# Fitting a minibinder to the helices of prefoldin alpha

On prefoldin subunit alpha from Thermoprotei, two helical stretches form a surface where leucines lie among acidic, basic and small side chains. A 77-residue minibinder covers this surface, mainly with its first two helices and the loops beside them. All structures and binding outcomes here come from computation, and none has been measured.

Target sequence: MSASSAMLEFENLDKLKQYTDKKIAEISAELGEILRRVDVLHSTIEVKKKFLEALSIKGQEKPYEGIALGGEIYLMVDPPAESLVSLYESLSENLNRKLTSYRNLKNALSKIPSTPELQVSATLILDNDIPKYIIIKTSK

Starting binder: GPPTIRLRNFSEAVKRFIRRFLRNNPASRPPAHVIETPDGERFPLDRDQAEDLGLIFAASPEYRRHYEAFREALAAA

Co-folded model of the target and the binder:
Amino acid sequence: MSASSAMLEFENLDKLKQYTDKKIAEISAELGEILRRVDVLHSTIEVKKKFLEALSIKGQEKPYEGIALGGEIYLMVDPPAESLVSLYESLSENLNRKLTSYRNLKNALSKIPSTPELQVSATLILDNDIPKYIIIKTSK
Amino acid sequence: GPPTIRLRNFSEAVKRFIRRFLRNNPASRPPAHVIETPDGERFPLDRDQAEDLGLIFAASPEYRRHYEAFREALAAA
């Protein structure tokens, strides 16, 4: 499922707040899985490093960028653990930025006053899955 | 001072992950918690950072002990 620019409509502000909390939880879960993967790979790298040091061999690490398949897609076949860690850490950087944007959205929503006399609906405008605008429509 | 959450079963990869998390999720409030690593390094966190990092740890079964420490610290605040 691709993330793209979107317009999401919510019956009320509580539904938008629920969506925001859901997104934060989902991004946090993705980061948790990345943490698990990096930790396992790191232990593999450390074992290999200690073995080579015991043999007095300095590791030479060559970049592994994979095979270009076109459309900015790369194929990696059995990549070194160091390359996977680098890739996962780059992915975590992007997810952390997205997490910040949804955390900022949550904080922004907390500043919108309750108006029980008005029925309020909300539209969230996303640019590449990043919140940009909250549109409020009021009615009686 | 803010309550301290002490990590155990800690690797350099986890420490690097926490630094990356903090760099990309900067504090916007005074510290509410402090993470302390087994080697004594300390990472101040505001409430939002602590909540999100707790969610990240909770999503990984290997790090559930860290989540329990976060949950206890958050309840005490």
């Amino acid at each position: 499922m691709s993330a793209s620019s979107a317009m999401l409509e919510f019956e009320n502000l509580d539904k938008l707040k629920q969506y925001t909390d859901k997104k934060i939880a989902e991004i946090s879960a993705e980061l948790g899985e990345i943490l698990r993967r990096v930790d396992v790979l790191h232990s593999t790298i450390e074992v290999k490093k200690k073995f080579l040091e015991a043999l007095s061999i300095k590791g030479q690490e060559k970049p592994y960028e994979g095979i270009a398949l076109g459309g900015e897609i790369y194929l990696m076949v059995d990549p070194p653990a160091e390359s996977l860690v680098s890739l996962y850490e780059s992915l975590s950087e992007n997810l952390n930025r997205k997490l910040t944007s949804y955390r900022n959205l949550k904080n922004a929503l907390s500043k919108i006053p309750s108006t029980p006399e008005l029925q309020v609906s909300a539209t969230l405008i996303l640019d590449n899955d990043i919140p940009k605008y909250i549109i409020i429509k009021t009615s009686k | 001072g803010p309550p301290t959450i002490r990590l155990r079963n800690f690797s350099e990869a986890v420490k690097r992950f926490i630094r990356r998390f903090l760099r990309n999720n900067p504090a916007s409030r005074p510290p509410a918690h402090v993470i302390e690593t087994p080697d004594g390094e300390r990472f101040p966190l505001d409430r939002d950072q602590a909540e999100d990092l707790g969610l990240i740890f909770a999503a990984s079964p290997e790090y559930r002990r860290h989540y329990e420490a976060f949950r206890e610290a958050l309840a005490a605040a």

Each trial makes one or two substitutions in the best design so far and is judged against that design.

## The loops at the edges

Trial 1 makes N25R, in the loop after the binder's first helix, and is predicted to be neutral. The asparagine hydrogen-bonds to target N96 and T100. Arginine keeps the T100 bond and rests against that residue, but gives up N96 and brings its positive charge near target R103. Gains and losses may cancel, and N25 stays.

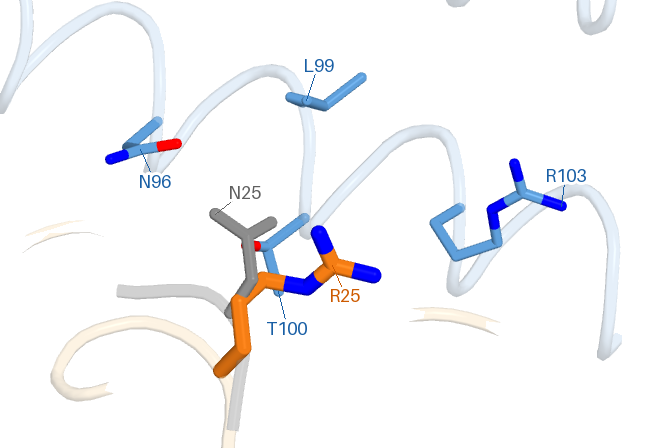
N25R near target N96, T100 and R103, with the old side chain in gray, the new one in orange and target residues in blue. Only one of the repeated predictions is pictured each time, with dashes for its possible hydrogen bonds; the description keeps to bonds found in a majority of the models.

In trial 2, S60Q, just past the second helix, is predicted to boost binding greatly. Serine touches only target G32, whereas glutamine also lies against R36 and hydrogen-bonds to E33. Binder Y63 gains contact with target R36 too. Glycine leaves open space on a helix surface, and the longer side chain probably makes better use of it. Q60 is carried forward.

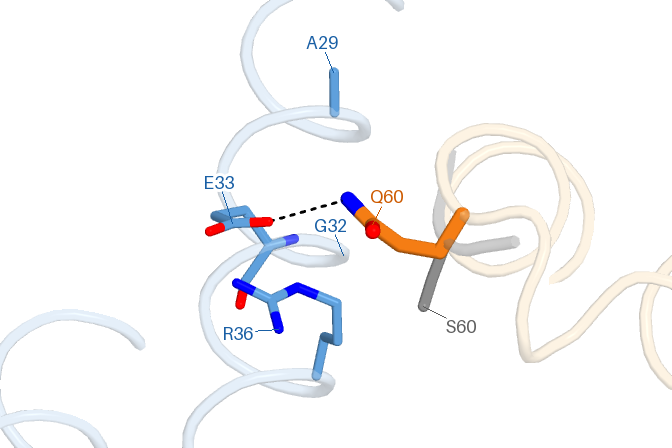
S60Q with target G32, E33 and R36.

Trial 3, F10V in the loop before the first helix, is predicted to be beneficial. Neither side chain makes lasting contact with the target, so the contacts do not explain the gain. V10 joins the best design so far.

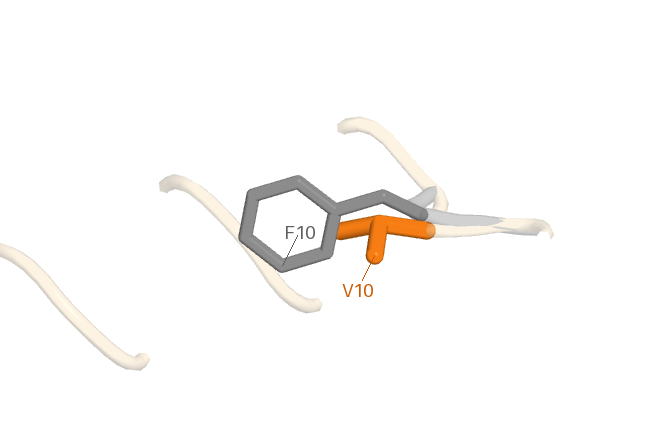
F10V, with no target residue close enough to be drawn.

## Polar contacts along the helices

E51Q, on the second helix, is predicted to diminish binding in trial 4. Glutamate forms a salt bridge with target R103, while glutamine only grazes it. The two side chains are similar in size, which points to the negative charge as the useful feature. The binder keeps E51.

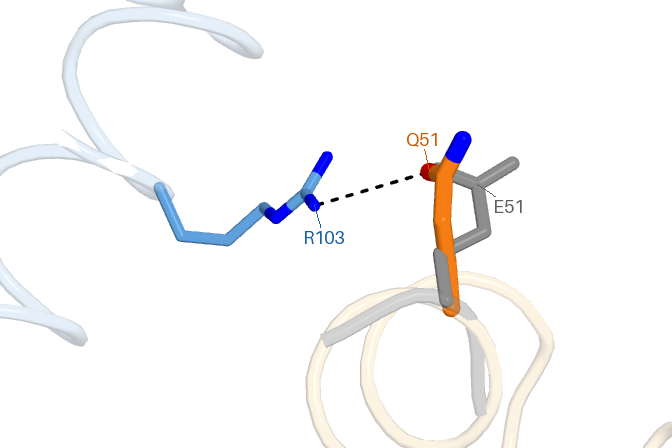
E51Q beside target R103.

Trial 5 places N24H at the end of the first helix and is predicted to be deleterious. Histidine preserves the contact with target N96 and the backbone hydrogen bond to target T100, but merely leans on E93, to which asparagine hydrogen-bonds. That lost bond may matter in this setting, though it need not be the whole explanation. The substitution is dropped.

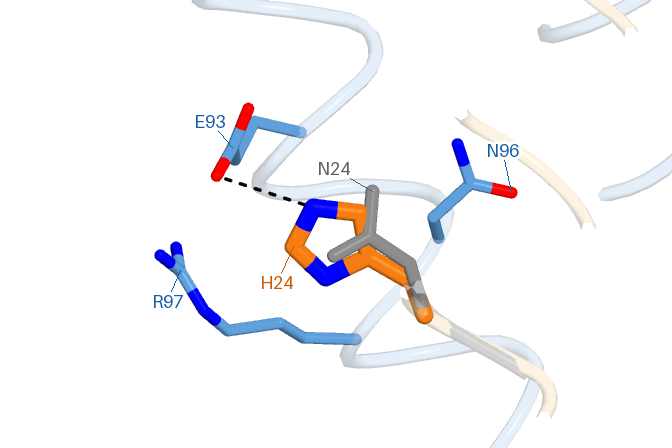
N24H with target E93, N96 and R97.

## The leucine patch and its borders

For trial 6, Q60P is predicted to leave binding about the same. Proline loses the hydrogen bond to target E33 but still sits against G32 and R36. This suggests that glutamine's advantage over serine lies more in reaching R36 than in the hydrogen bond. Q60 remains.

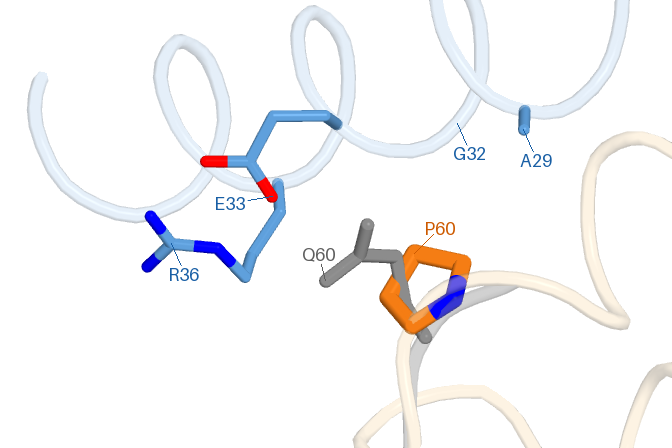
Q60P with target G32, E33 and R36.

Trial 7 shortens a first-helix side chain with F17V, which is predicted to diminish binding. Phenylalanine spans target L31 and L35, but valine reaches only L35. Several contacts shift elsewhere, yet the simplest reading is that less of the target's hydrophobic surface is covered. F17 is retained.

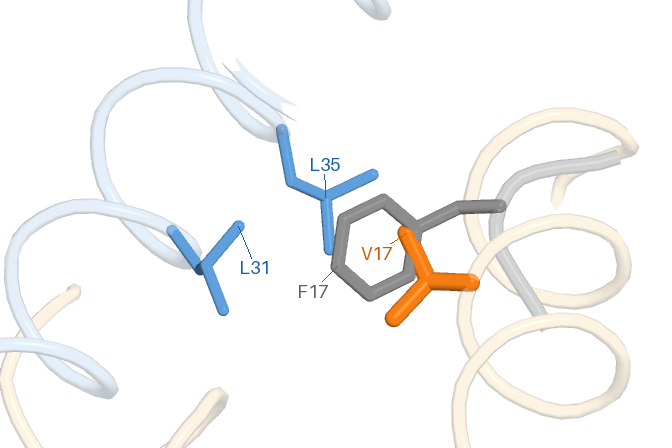
F17V facing target L31 and L35.

A59I, at the end of the second helix, is predicted to be deleterious in trial 8. Alanine fits against target A29, whereas the larger isoleucine hardly meets it, and neighboring binder Q60 loses its packing against target G32 and E33. A branched side chain may keep the surfaces from settling together here, so alanine stays.

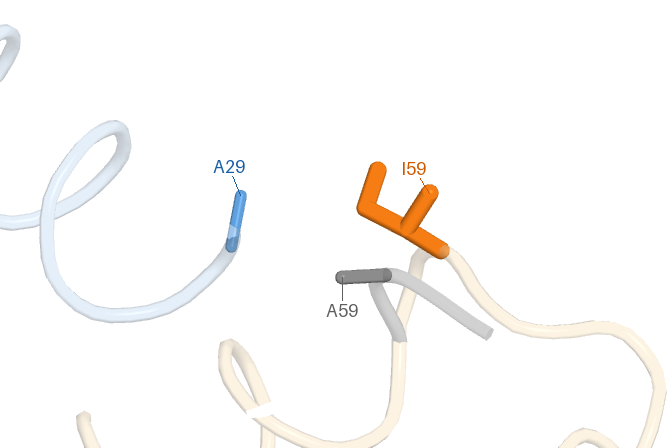
A59I opposite target A29.

Trial 9 combines R23H+Y63A and is predicted to diminish binding sharply. On the first helix, histidine loses the arginine's salt bridge to target E93. In the loop after the second helix, alanine loses the tyrosine's packing against target L35 and R36 and its hydrogen bond to D39. Either loss could contribute, and neither substitution is kept.

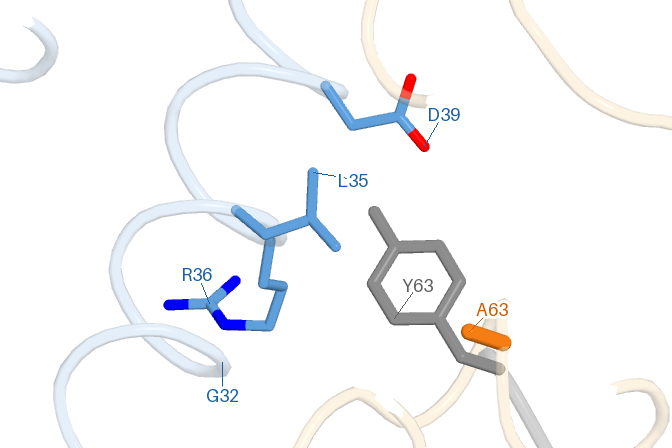
Y63A with target L35, R36 and D39.

In trial 10, N24D+Y67A is predicted to boost binding. Aspartate still touches target N96, but loses the hydrogen bonds to E93 and T100 and sets a negative charge near E93. Binder position 67, on the third helix, has no stable target contact before or after. Although binder N25 gains packing against target N96, the contacts offer no clear explanation, and neither substitution can take the credit alone. Both are carried forward.

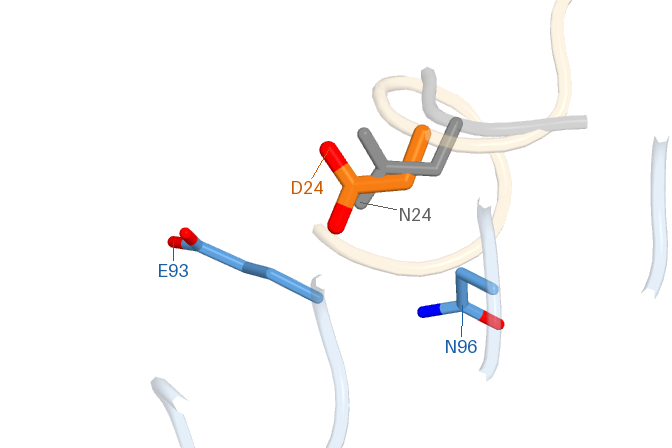
N24D beside target E93 and N96.

The pair in trial 11, F17I+D52H, is predicted to be strongly deleterious. Beforehand, binder F17 covers target L31 and L35, while D52 on the binder's second helix touches target L99 and forms a salt bridge with R103. The variant cannot be placed reliably on the target, so its contacts are unknown. Removing an aromatic ring and a negative charge together plausibly weakens both areas.

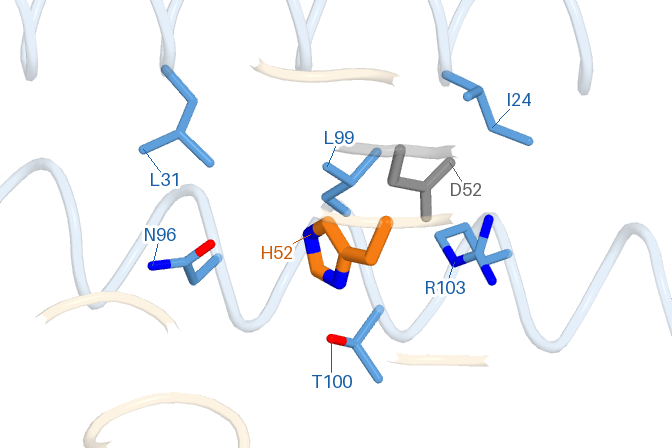
D52H among target residues including L99, T100 and R103.

Trial 12 enlarges the aromatic ring with F17W and is predicted to diminish binding. Tryptophan meets the same target leucines, L31 and L35, and binder F21 gains contact with target L99, so no lost contact accounts for the result. Since valine also falls short, phenylalanine may simply have the most suitable size and shape of the three. It stays.

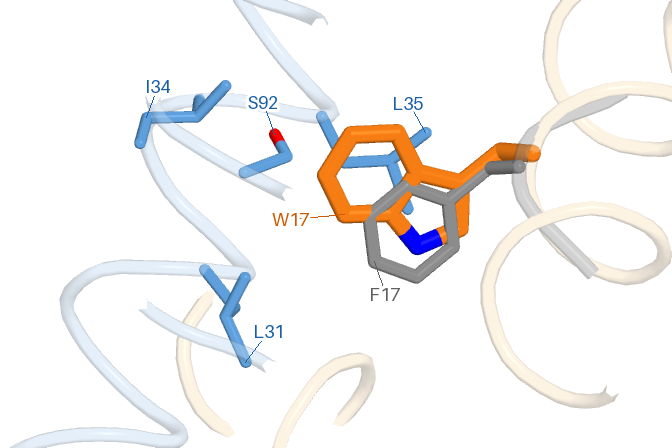
F17W with target L31, I34, L35 and S92.

D24H+E62Q is predicted to be neutral in trial 13. Histidine removes the negative charge near target E93, lies against E93 and N96, and restores the backbone bond to T100. Loop residue Q62 touches target R36 much as glutamate does. Meanwhile, binder R20 and R23 lose salt bridges to target E89 and E93, respectively, perhaps offsetting any gain. Set beside trial 5, this suggests that histidine's effect depends on the surrounding sequence. The pair is not adopted.

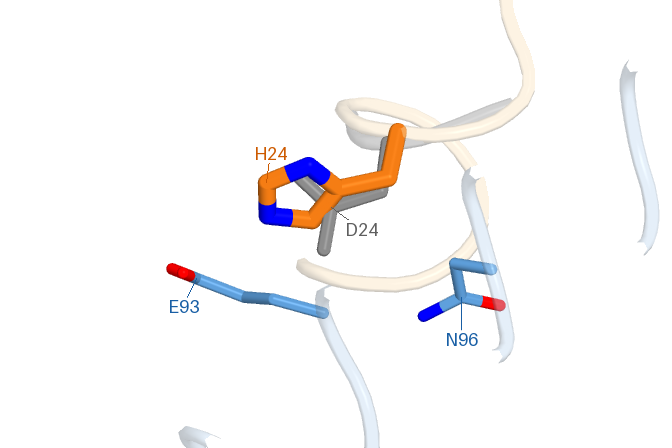
D24H beside target E93 and N96.

Trial 14 adds a single hydroxyl on the second helix through F57Y, and is predicted to diminish binding greatly. Both rings rest against target L35, so the contacts alone do not show why. One possibility is that the hydroxyl enters a tight, nonpolar space with no hydrogen-bond partner. The binder keeps F57.

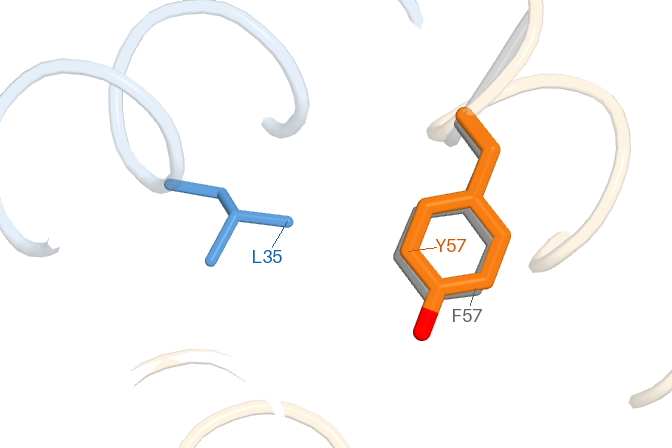
F57Y next to target L35.

In trial 15, V14R+I56N is predicted to be highly deleterious. Binder V14, on the first helix, only brushes target L35 and D39, while I56, on the second, sits against target S28 and L31. No dependable binding arrangement emerges for the variant. Replacing two hydrophobic residues with charged or polar ones could disrupt the interface or the binder's own fold, and their effects cannot be separated. Both are discarded.

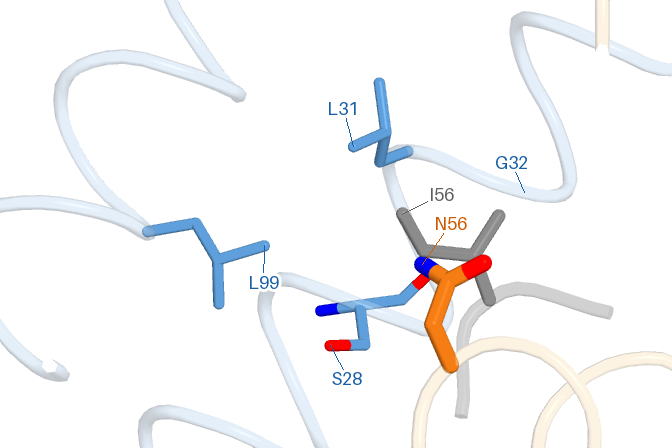
I56N with target S28, L31, G32 and L99.

## Around the polar rim

Trial 16 returns to the loop after the first helix with N25S, which is predicted to be beneficial. Serine keeps a hydrogen bond to target T100 and bonds to the backbone of N96. Binder F21 now settles against target N96 and L99, although salt bridges from binder R20 and R23 to target E93, and from binder D48 to target R103, disappear. The short side chain may allow a closer fit than asparagine or arginine does. S25 enters the best design so far.

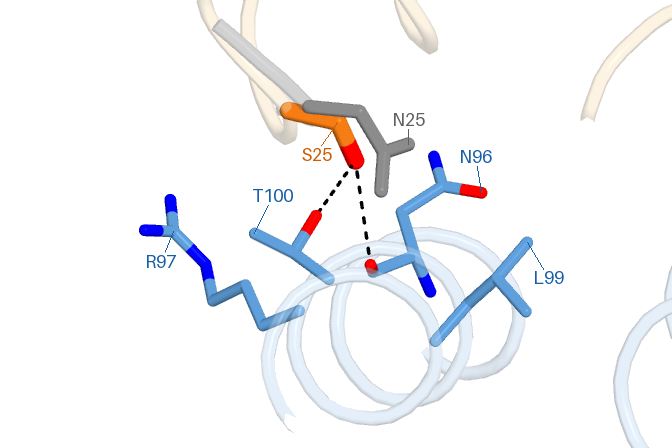
N25S with target N96, L99 and T100.

Y63G is predicted to diminish binding in trial 17. Glycine gives up the ring's contacts with target L35 and R36 and the hydroxyl's bond to D39, and binder A13 and V14 lose some packing too. Tyrosine seems to suit this boundary because it serves both nonpolar and polar neighbors, a reading consistent with trial 9. Y63 stays.

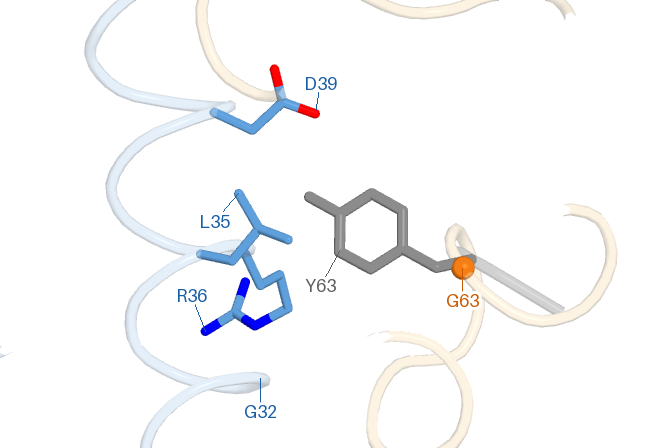
Y63G with target L35, R36 and D39.

Trial 18, D52T, is predicted to be deleterious. Threonine still touches target L99, but replaces the salt bridge to R103 with packing and a hydrogen bond. Binder D48 regains its own bridge to that arginine, apparently without making up the difference, and some first-helix contacts are lost. A negative charge seems preferable at binder position 52, so aspartate remains.

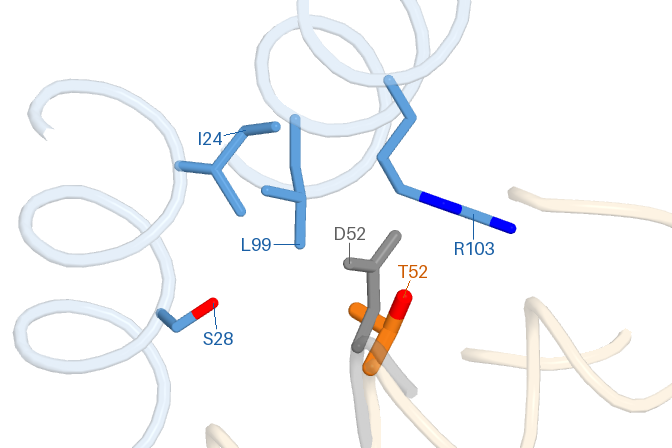
D52T with target I24, S28, L99 and R103.

In trial 19, the loop substitution P31L is predicted to have little effect on binding. Neither proline nor leucine at this binder position engages the target consistently, which fits the result. The substitution is not kept.

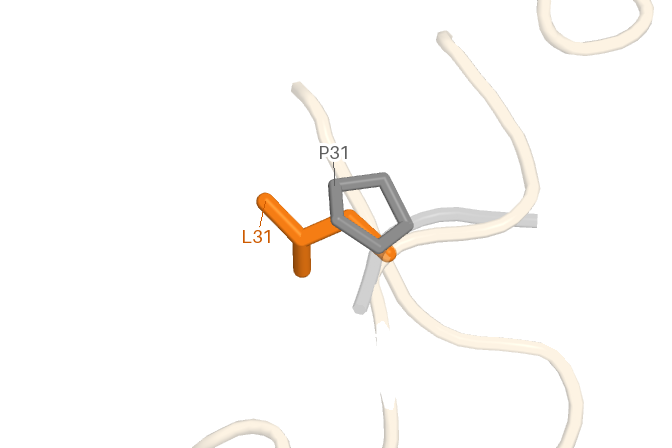
P31L, with no target residue near enough to be drawn.

## What this target wants from a binder

The best design overall comes from trial 16 and carries F10V+N24D+N25S+S60Q+Y67A. It is predicted to bind far better than the start, and its interface is modelled with confidence.

Final binder: GPPTIRLRNVSEAVKRFIRRFLRDSPASRPPAHVIETPDGERFPLDRDQAEDLGLIFAAQPEYRRHAEAFREALAAA

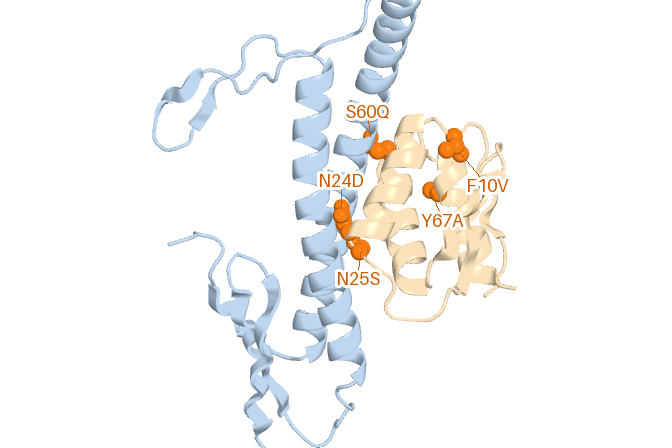
The whole final complex, with the target in pale blue, the binder in pale orange and side chains that differ from the start as orange spheres.

The predictions favor a closely fitted hydrophobic center, with binder F17, I56 and F57 covering target L31 and L35. Phenylalanine is preferred to both valine and tryptophan at 17, and to tyrosine at 57. The case for I56 is less direct, since it changes only alongside V14. At the border, binder Y63 links target L35, R36 and D39, while binder position 59 favors a small alanine and position 60 a residue that reaches target R36, either glutamine or proline.

On the target's other helical stretch, the predictions favor acidic side chains at binder positions 51 and 52, facing target R103, and a small hydrogen-bonding serine at 25, beside target N96 and T100. The preference at binder position 24 is unresolved, and the gain from V10 is unexplained. The changes to avoid, by these predictions, are adding polarity to the hydrophobic center, resizing F17, adding bulk at A59, stripping the ring from Y63 and neutralizing E51 or D52.